Designing a minibinder for a tail fiber assembly protein

The target is a tail fiber assembly protein from Pantoea ananas, or possibly one domain of it.

Target sequence: MNEGIYYSASENTFFFESLRESYIAGNYWPDDLKPVDYASYQKFALEKPAEGKIRAADKNGLPQWADMPLPTSEQYRQMADNEKAQLMVAAQQAISVGQTKLLMGRTLTDDERARLNAWMDYIDALTATDTGTAPDISWPEKPAS

Starting binder, 63 residues long: ELSPEWRRAIYKALGELPPEDAREAMEQLEELLAEGKDGFPEWLEQFRERHPEAAEEVERRLR

Folding the sequences together gives this model.
Amino acid sequence: MNEGIYYSASENTFFFESLRESYIAGNYWPDDLKPVDYASYQKFALEKPAEGKIRAADKNGLPQWADMPLPTSEQYRQMADNEKAQLMVAAQQAISVGQTKLLMGRTLTDDERARLNAWMDYIDALTATDTGTAPDISWPEKPAS
Amino acid sequence: ELSPEWRRAIYKALGELPPEDAREAMEQLEELLAEGKDGFPEWLEQFRERHPEAAEEVERRLR
């Protein structure tokens, strides 16, 4: 009973026979369970993986250490698209006070005008940045805030 | 009642604890749920105190 330890390849985690009824009541008792001994459980559940390793199922449905997968090209592009959008929002916020002053008819100081122009140049460069080359992207540098 | 997403996240975290700790945590959870109370936040706080890494994984999975 206390030695009833199982691994599920589909869930990539461990289950205990002593808790079987609780798992079933919660609709979480997989049909691909394979028994493992305590040494395997200790190695793959309780000990920390070495750097760059993650627990995964082998071809027999048992736990092993595998290399962490790198992001796919599409995942890199999505991450870059998200970064571009966040940078654009920040740039729009940075120009908002200067834009409002101009709409109210106020005169900008030379420093305020230079700062607004720098942010507009940044927005232009950011708009032109191609995220399709992710993760190799040369982001434009932000102006001083 | 506990949502399926929370229950699944908790059950996965229990499989990465020593069996006696997993049993204790499950028994405490079942006690609170059997009483019909919304005692889950208190349970989670106690779980976090005893198993901070497991609790963080549960919350991370649900955010």

The target's site combines aromatic residues (F16, Y23, Y28, Y41) and aliphatic ones (I5, L19, L46) with polar and charged groups, including E11, T13, S22 and R55. The binder meets it with its first two helices and the loop between them. All structures and binding effects here are computed rather than measured, and may be mistaken. Each step mutates the best design so far.

1. What does Y11M do in the binder's first helix, where tyrosine rests against target Y23, G26 and Y28? The variant comes out behind in the prediction and is dropped. It cannot be placed reliably on the target, so lost aromatic packing is only a possible explanation.

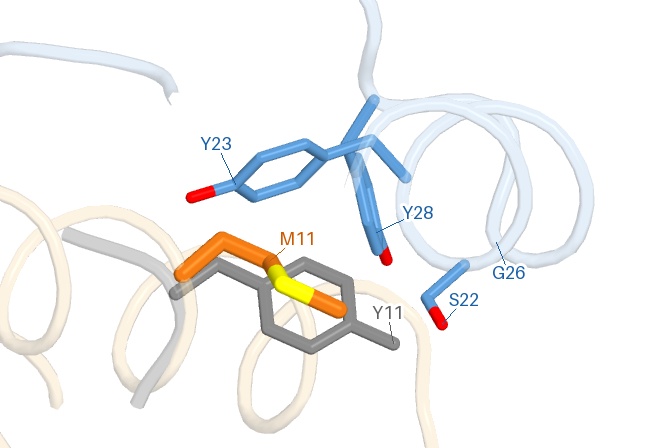
Y11M is shown near target S22, Y23, G26 and Y28, with the old side chain gray, the new one orange and target residues blue. Dashes in these pictures mark polar contacts in a single prediction; a bond that most other predictions lack is treated as absent in the text.

2. How does E16D/H51F fare, given that binder E16 forms a salt bridge with target R55 and loop residue H51 has no lasting target contact? The predicted effect is negative, and the starting design stays. The binding arrangement is uncertain, and neither the shorter acid nor the new ring can be blamed individually.

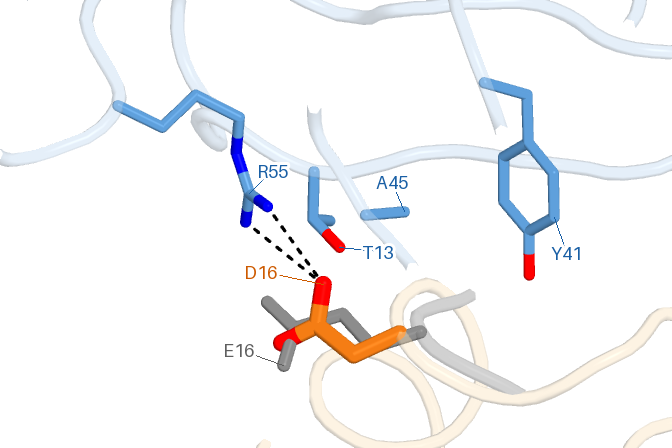
E16D is shown with target T13, Y41, A45 and R55.

3. What follows from R8Q/L14K/A22E/R23F? Binder R8 pairs with target E11 and lies against Y28, L14 grazes target F16 and Y23, and A22 and R23 meet target F16 and L19, respectively. The result is a large predicted loss, with no dependable placement. Removing a salt bridge and putting charges beside aromatic rings could both contribute.

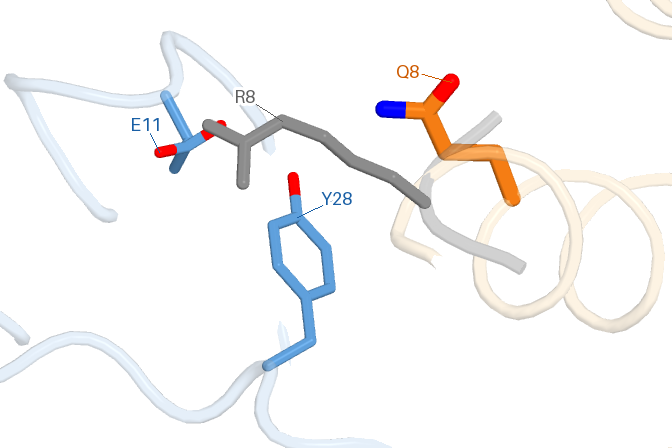
R8Q appears near target E11 and Y28, with the variant laid onto the earlier design's pose.

4. Does L17V matter in the binder's connecting loop, where the leucine backbone hydrogen-bonds to target Y41? Predicted binding is about the same, and the mutation is not kept. Valine preserves the bond, while binder P19 gains contact with Y41. A bond made through the backbone can plausibly tolerate a smaller side chain.

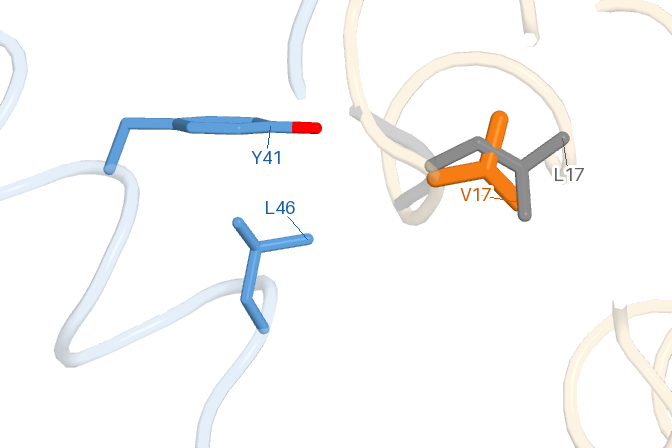
L17V is shown beside target Y41 and L46.

5. What happens with E20D/M26W in the binder's second helix, where E20 has no steady partner and M26 lies against target L19, S22 and Y23? The variant is predicted to bind more weakly. Its contacts are uncertain, though a rigid, bulky tryptophan may fit poorly where flexible methionine sat.

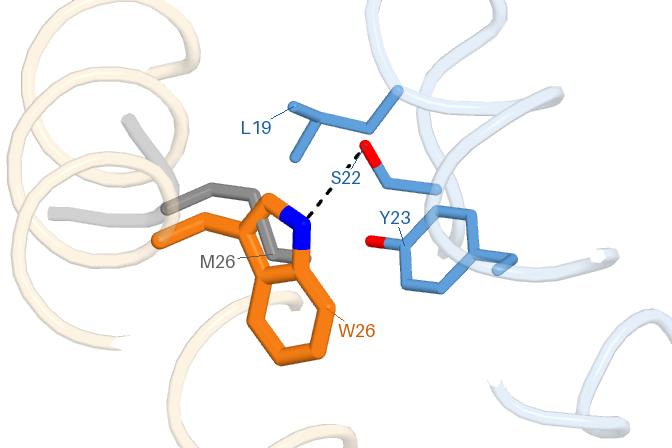
M26W is shown with target L19, S22 and Y23.

6. What is the effect of A22T, at a binder alanine that sits against target F16? The design comes out far behind in the prediction and has no reliable bound arrangement. Threonine adds a branch and a hydroxyl and is less suited to helices, so this single mutation suggests that the position needs a small, helix-friendly residue.

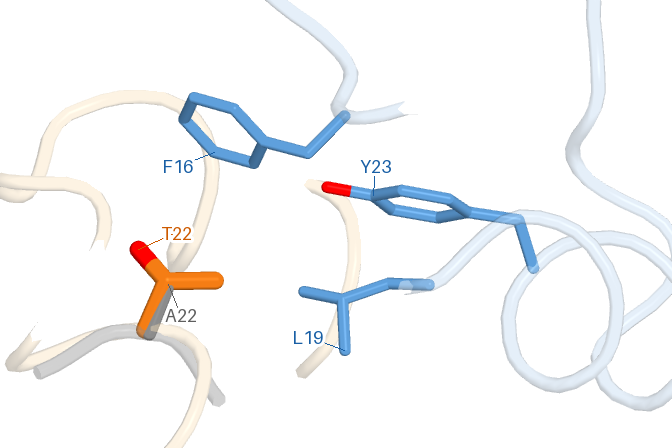
A22T is shown near target F16, L19 and Y23.

7. How does Y11F/G15P/P18D/L29F compare? Binder Y11 touches target Y23, G26 and Y28, the G15 backbone hydrogen-bonds to target Y41, P18 meets target L46, and L29 has no regular contact. The predicted effect is negative, and the new contacts are unresolved. Proline may distort the first helix, and aspartate is a poor chemical match for leucine, but neither is tested alone.

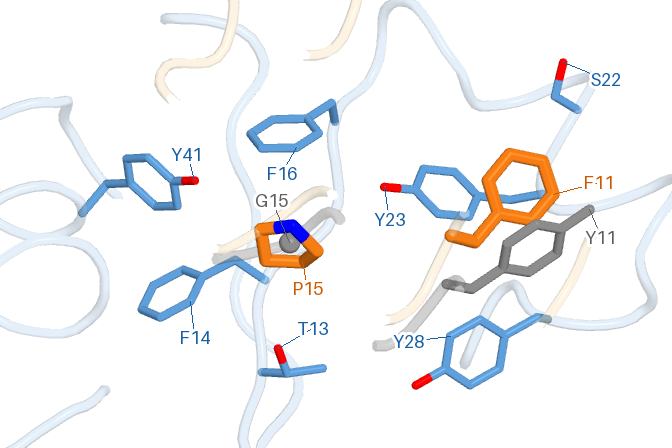
G15P and Y11F are shown with target residues including F16, Y23, Y28 and Y41.

8. What comes of G15I/P19W, where the backbone of binder G15 bonds to target Y41 and binder P19 leans on target F16? The pair is predicted to bind much more weakly. No trustworthy placement emerges. Both mutations add bulk close to the target, so crowding is a reasonable guess.

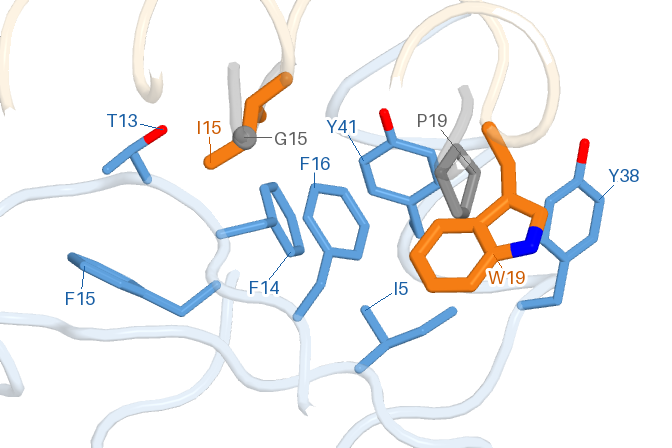
G15I/P19W is shown with target residues including I5, T13, F16 and Y41.

9. What does Y11M/W43F do, with binder Y11 against target Y23, G26 and Y28, and W43 in the third helix making no steady target contact? It comes out ahead in the prediction and becomes the best design so far. M11 keeps the tyrosine's partners, and F43 stays off the interface. Since Y11M alone is a predicted loss, W43F makes the difference in this pairing. The contacts do not explain why, though altered packing within the binder is possible.

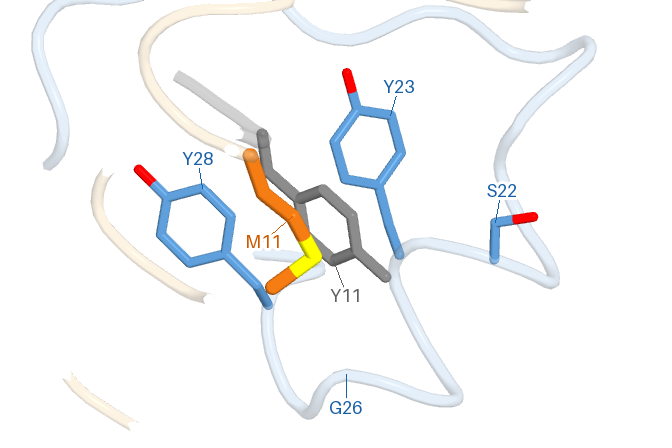
Y11M is shown beside target S22, Y23, G26 and Y28.

10. How does the binder respond to R7D/M11V/K12N/G15M in its first helix? R7 touches target G26, M11 meets target Y23, G26 and Y28, K12 hydrogen-bonds to target E11 and T13, and G15 skims the target around F14 and Y41. The predicted loss is large, and the variant cannot be positioned with confidence. Losing positive charge near target E11, shortening residue 11 and enlarging residue 15 are all possible causes.

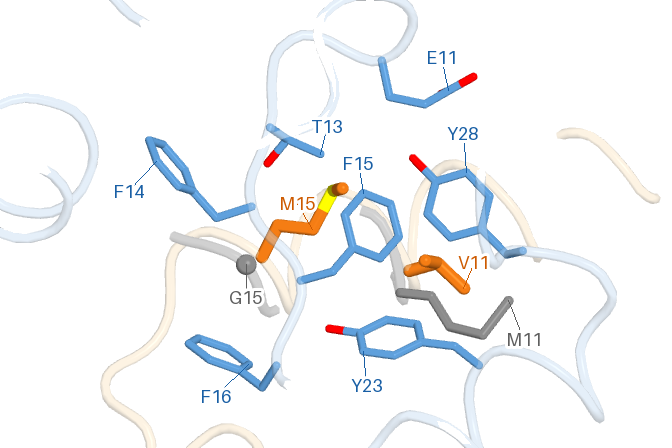
M11V and G15M appear near target residues including T13, F16, Y23 and Y28, with the variant laid onto the earlier design's pose.

11. What about M11N alone, replacing the binder methionine that lies against target Y23, G26 and Y28? The variant is predicted to bind more weakly, so M11 stays. Asparagine reaches both tyrosines but not G26, and binder K12 loses its contact with target Y28, although packing appears elsewhere with target E11, R55 and L46. A short polar amide probably covers this aromatic patch less well than methionine.

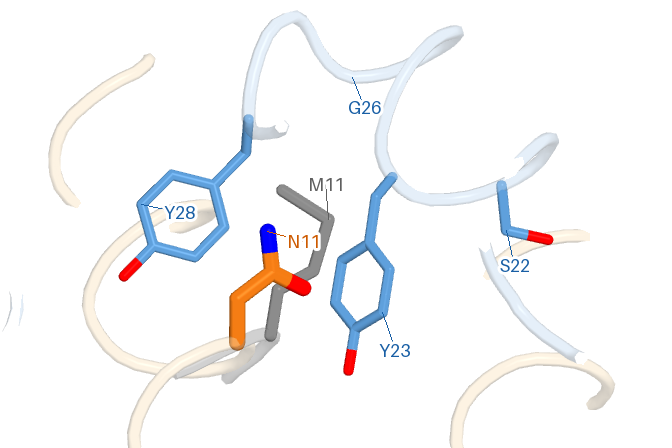
M11N is shown with target S22, Y23, G26 and Y28.

12. Where does L14M/L17I land, given that binder L14 only brushes target F16 and Y23 and the L17 backbone bonds to target Y41? It comes out behind in the prediction. Both new residues keep those interactions, and binder E16 even gains a hydrogen bond to target T13, so the contacts leave this result unexplained.

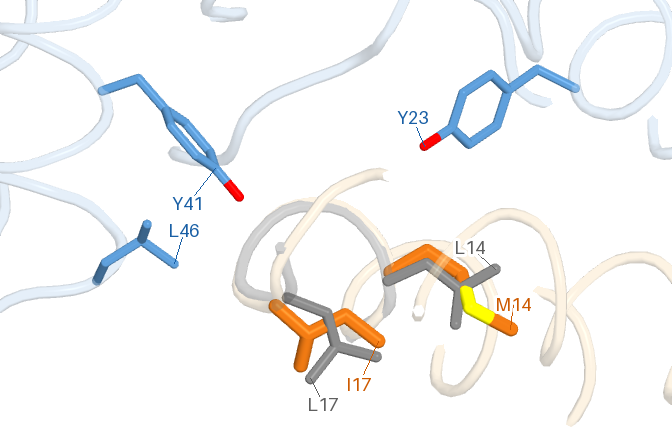
L14M/L17I is shown near target Y23, Y41 and L46.

13. What does P19I do at the start of the binder's second helix, where proline now touches target F16 and Y41? It gives a predicted gain and is carried forward. Isoleucine keeps both partners, reaches target I5 and makes a backbone hydrogen bond to Y41. Elsewhere, binder E16 gains packing against target R55, while M26 loses contact with target L19. The benefit may come from broader nonpolar contact and from a backbone NH, which proline lacks.

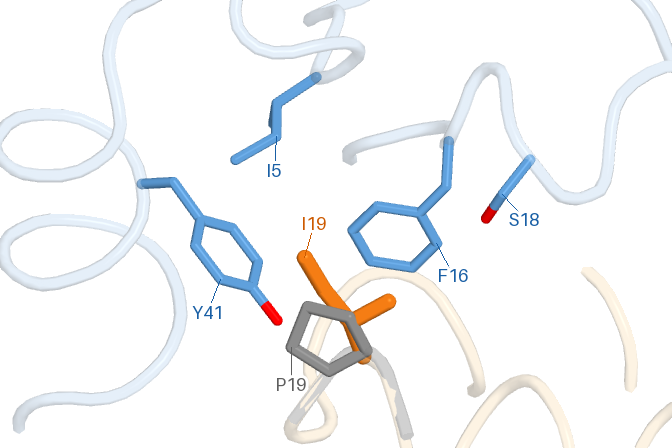
P19I is shown with target I5, F16, S18 and Y41.

14. How does E1S/S3T/E16D/L33A fare, when only binder E16 steadily engages the target, through packing and a salt bridge with R55? The variant is predicted to bind more tightly, and all four mutations are kept. D16 retains the salt bridge without the packing, and the other three remain off the interface. These contacts offer no clear reason, and no single mutation can take the credit, especially as E16D also belongs to the predicted loss in step 2.

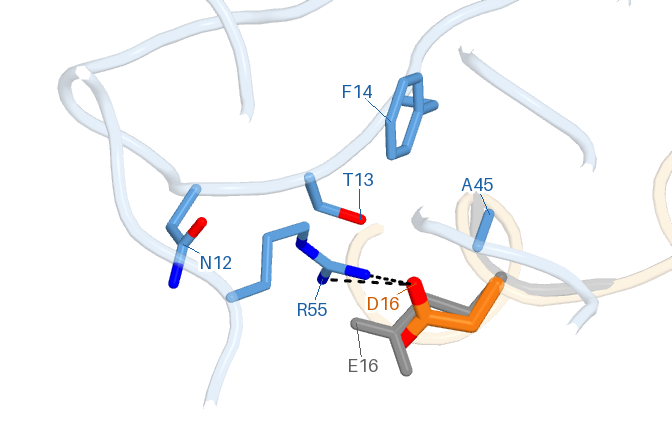
E16D is shown with target N12, T13, F14, A45 and R55.

15. What results from R7N/G15L/M26I/E30N? Binder R7 touches target G26, G15 lightly contacts the target around F14 and Y41, M26 rests on target S22 and Y23, and E30 hydrogen-bonds to that serine. The predicted effect is strongly negative, and the binder sits differently. N7 now bonds to target F14 and Y23, L15 meets target L46, I26 moves to target I5, F16, Y38 and Y41, and N30 scarcely reaches the target. The mutations may disfavor the original fit, perhaps partly through bulk at position 15.

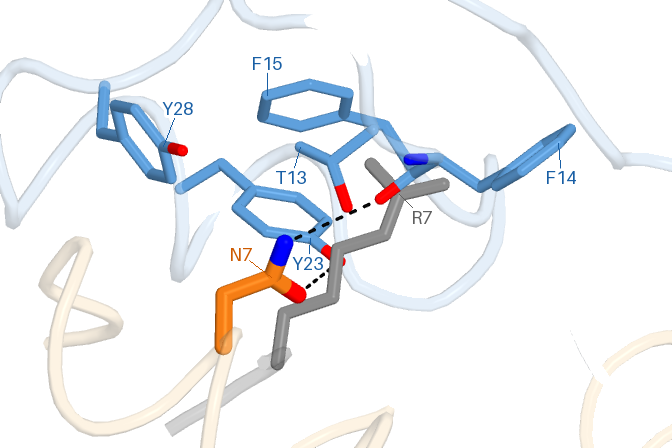
R7N appears with target T13, F14, F15, Y23 and Y28, with the old binder laid onto the new pose.

16. What does E27R/E30D do in the binder's second helix, where E27 has no stable partner and E30 both touches and hydrogen-bonds to target S22? The prediction is essentially unchanged, and the pair is not adopted. D30 keeps the hydrogen bond without the packing, R27 finds no lasting contact, and binder M26 regains target L19. The shorter acid appears adequate in this combination.

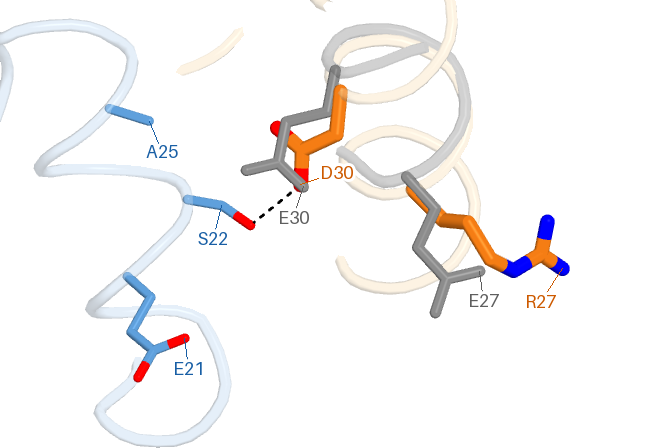
E27R/E30D is shown near target E21, S22 and A25.

The best design overall comes from step 14. It carries E1S/S3T/Y11M/E16D/P19I/L33A/W43F and comes out far ahead of the start in the prediction, with a confidently modelled interface.

Final sequence: SLTPEWRRAIMKALGDLPIEDAREAMEQLEELAAEGKDGFPEFLEQFRERHPEAAEEVERRLR

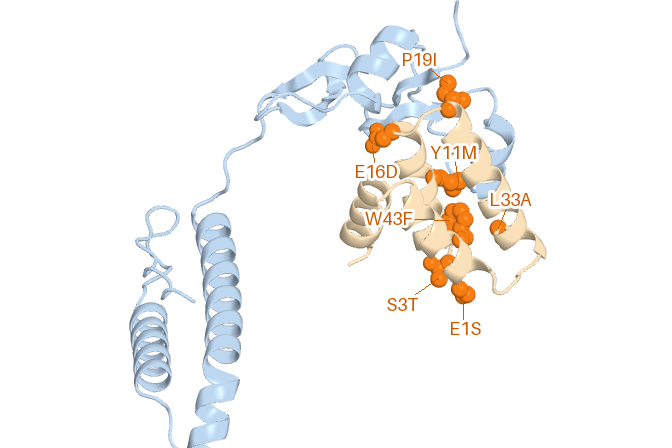
The whole final complex shows the target in pale blue and the binder in pale orange, with side chains that differ from the start as orange spheres.

The predictions favor a binder that covers the target's aromatic residues with nonpolar side chains of suitable size. The clearest evidence supports isoleucine over proline at binder position 19, against target I5, F16 and Y41, and alanine over threonine at 22, against F16. At position 11, facing target Y23, G26 and Y28, methionine is favored over asparagine, but it overtakes the starting tyrosine design only when accompanied by W43F. Binder M26 adds contact with target S22 and Y23, while P18 and R23 cover target L46 and L19.

Around this core, the favored design matches charges: binder R8 and K12 pair with target E11, D16 with target R55, and E53 with target K48. An acid at binder position 30 hydrogen-bonds to target S22, and the backbones of binder residues 17 and 19 bond to target Y41. The predictions argue against a branched or charged residue at 22 and a short polar one at 11. They also favor keeping glycine at 15 and methionine at 26, since every replacement there comes out behind, though always alongside other mutations.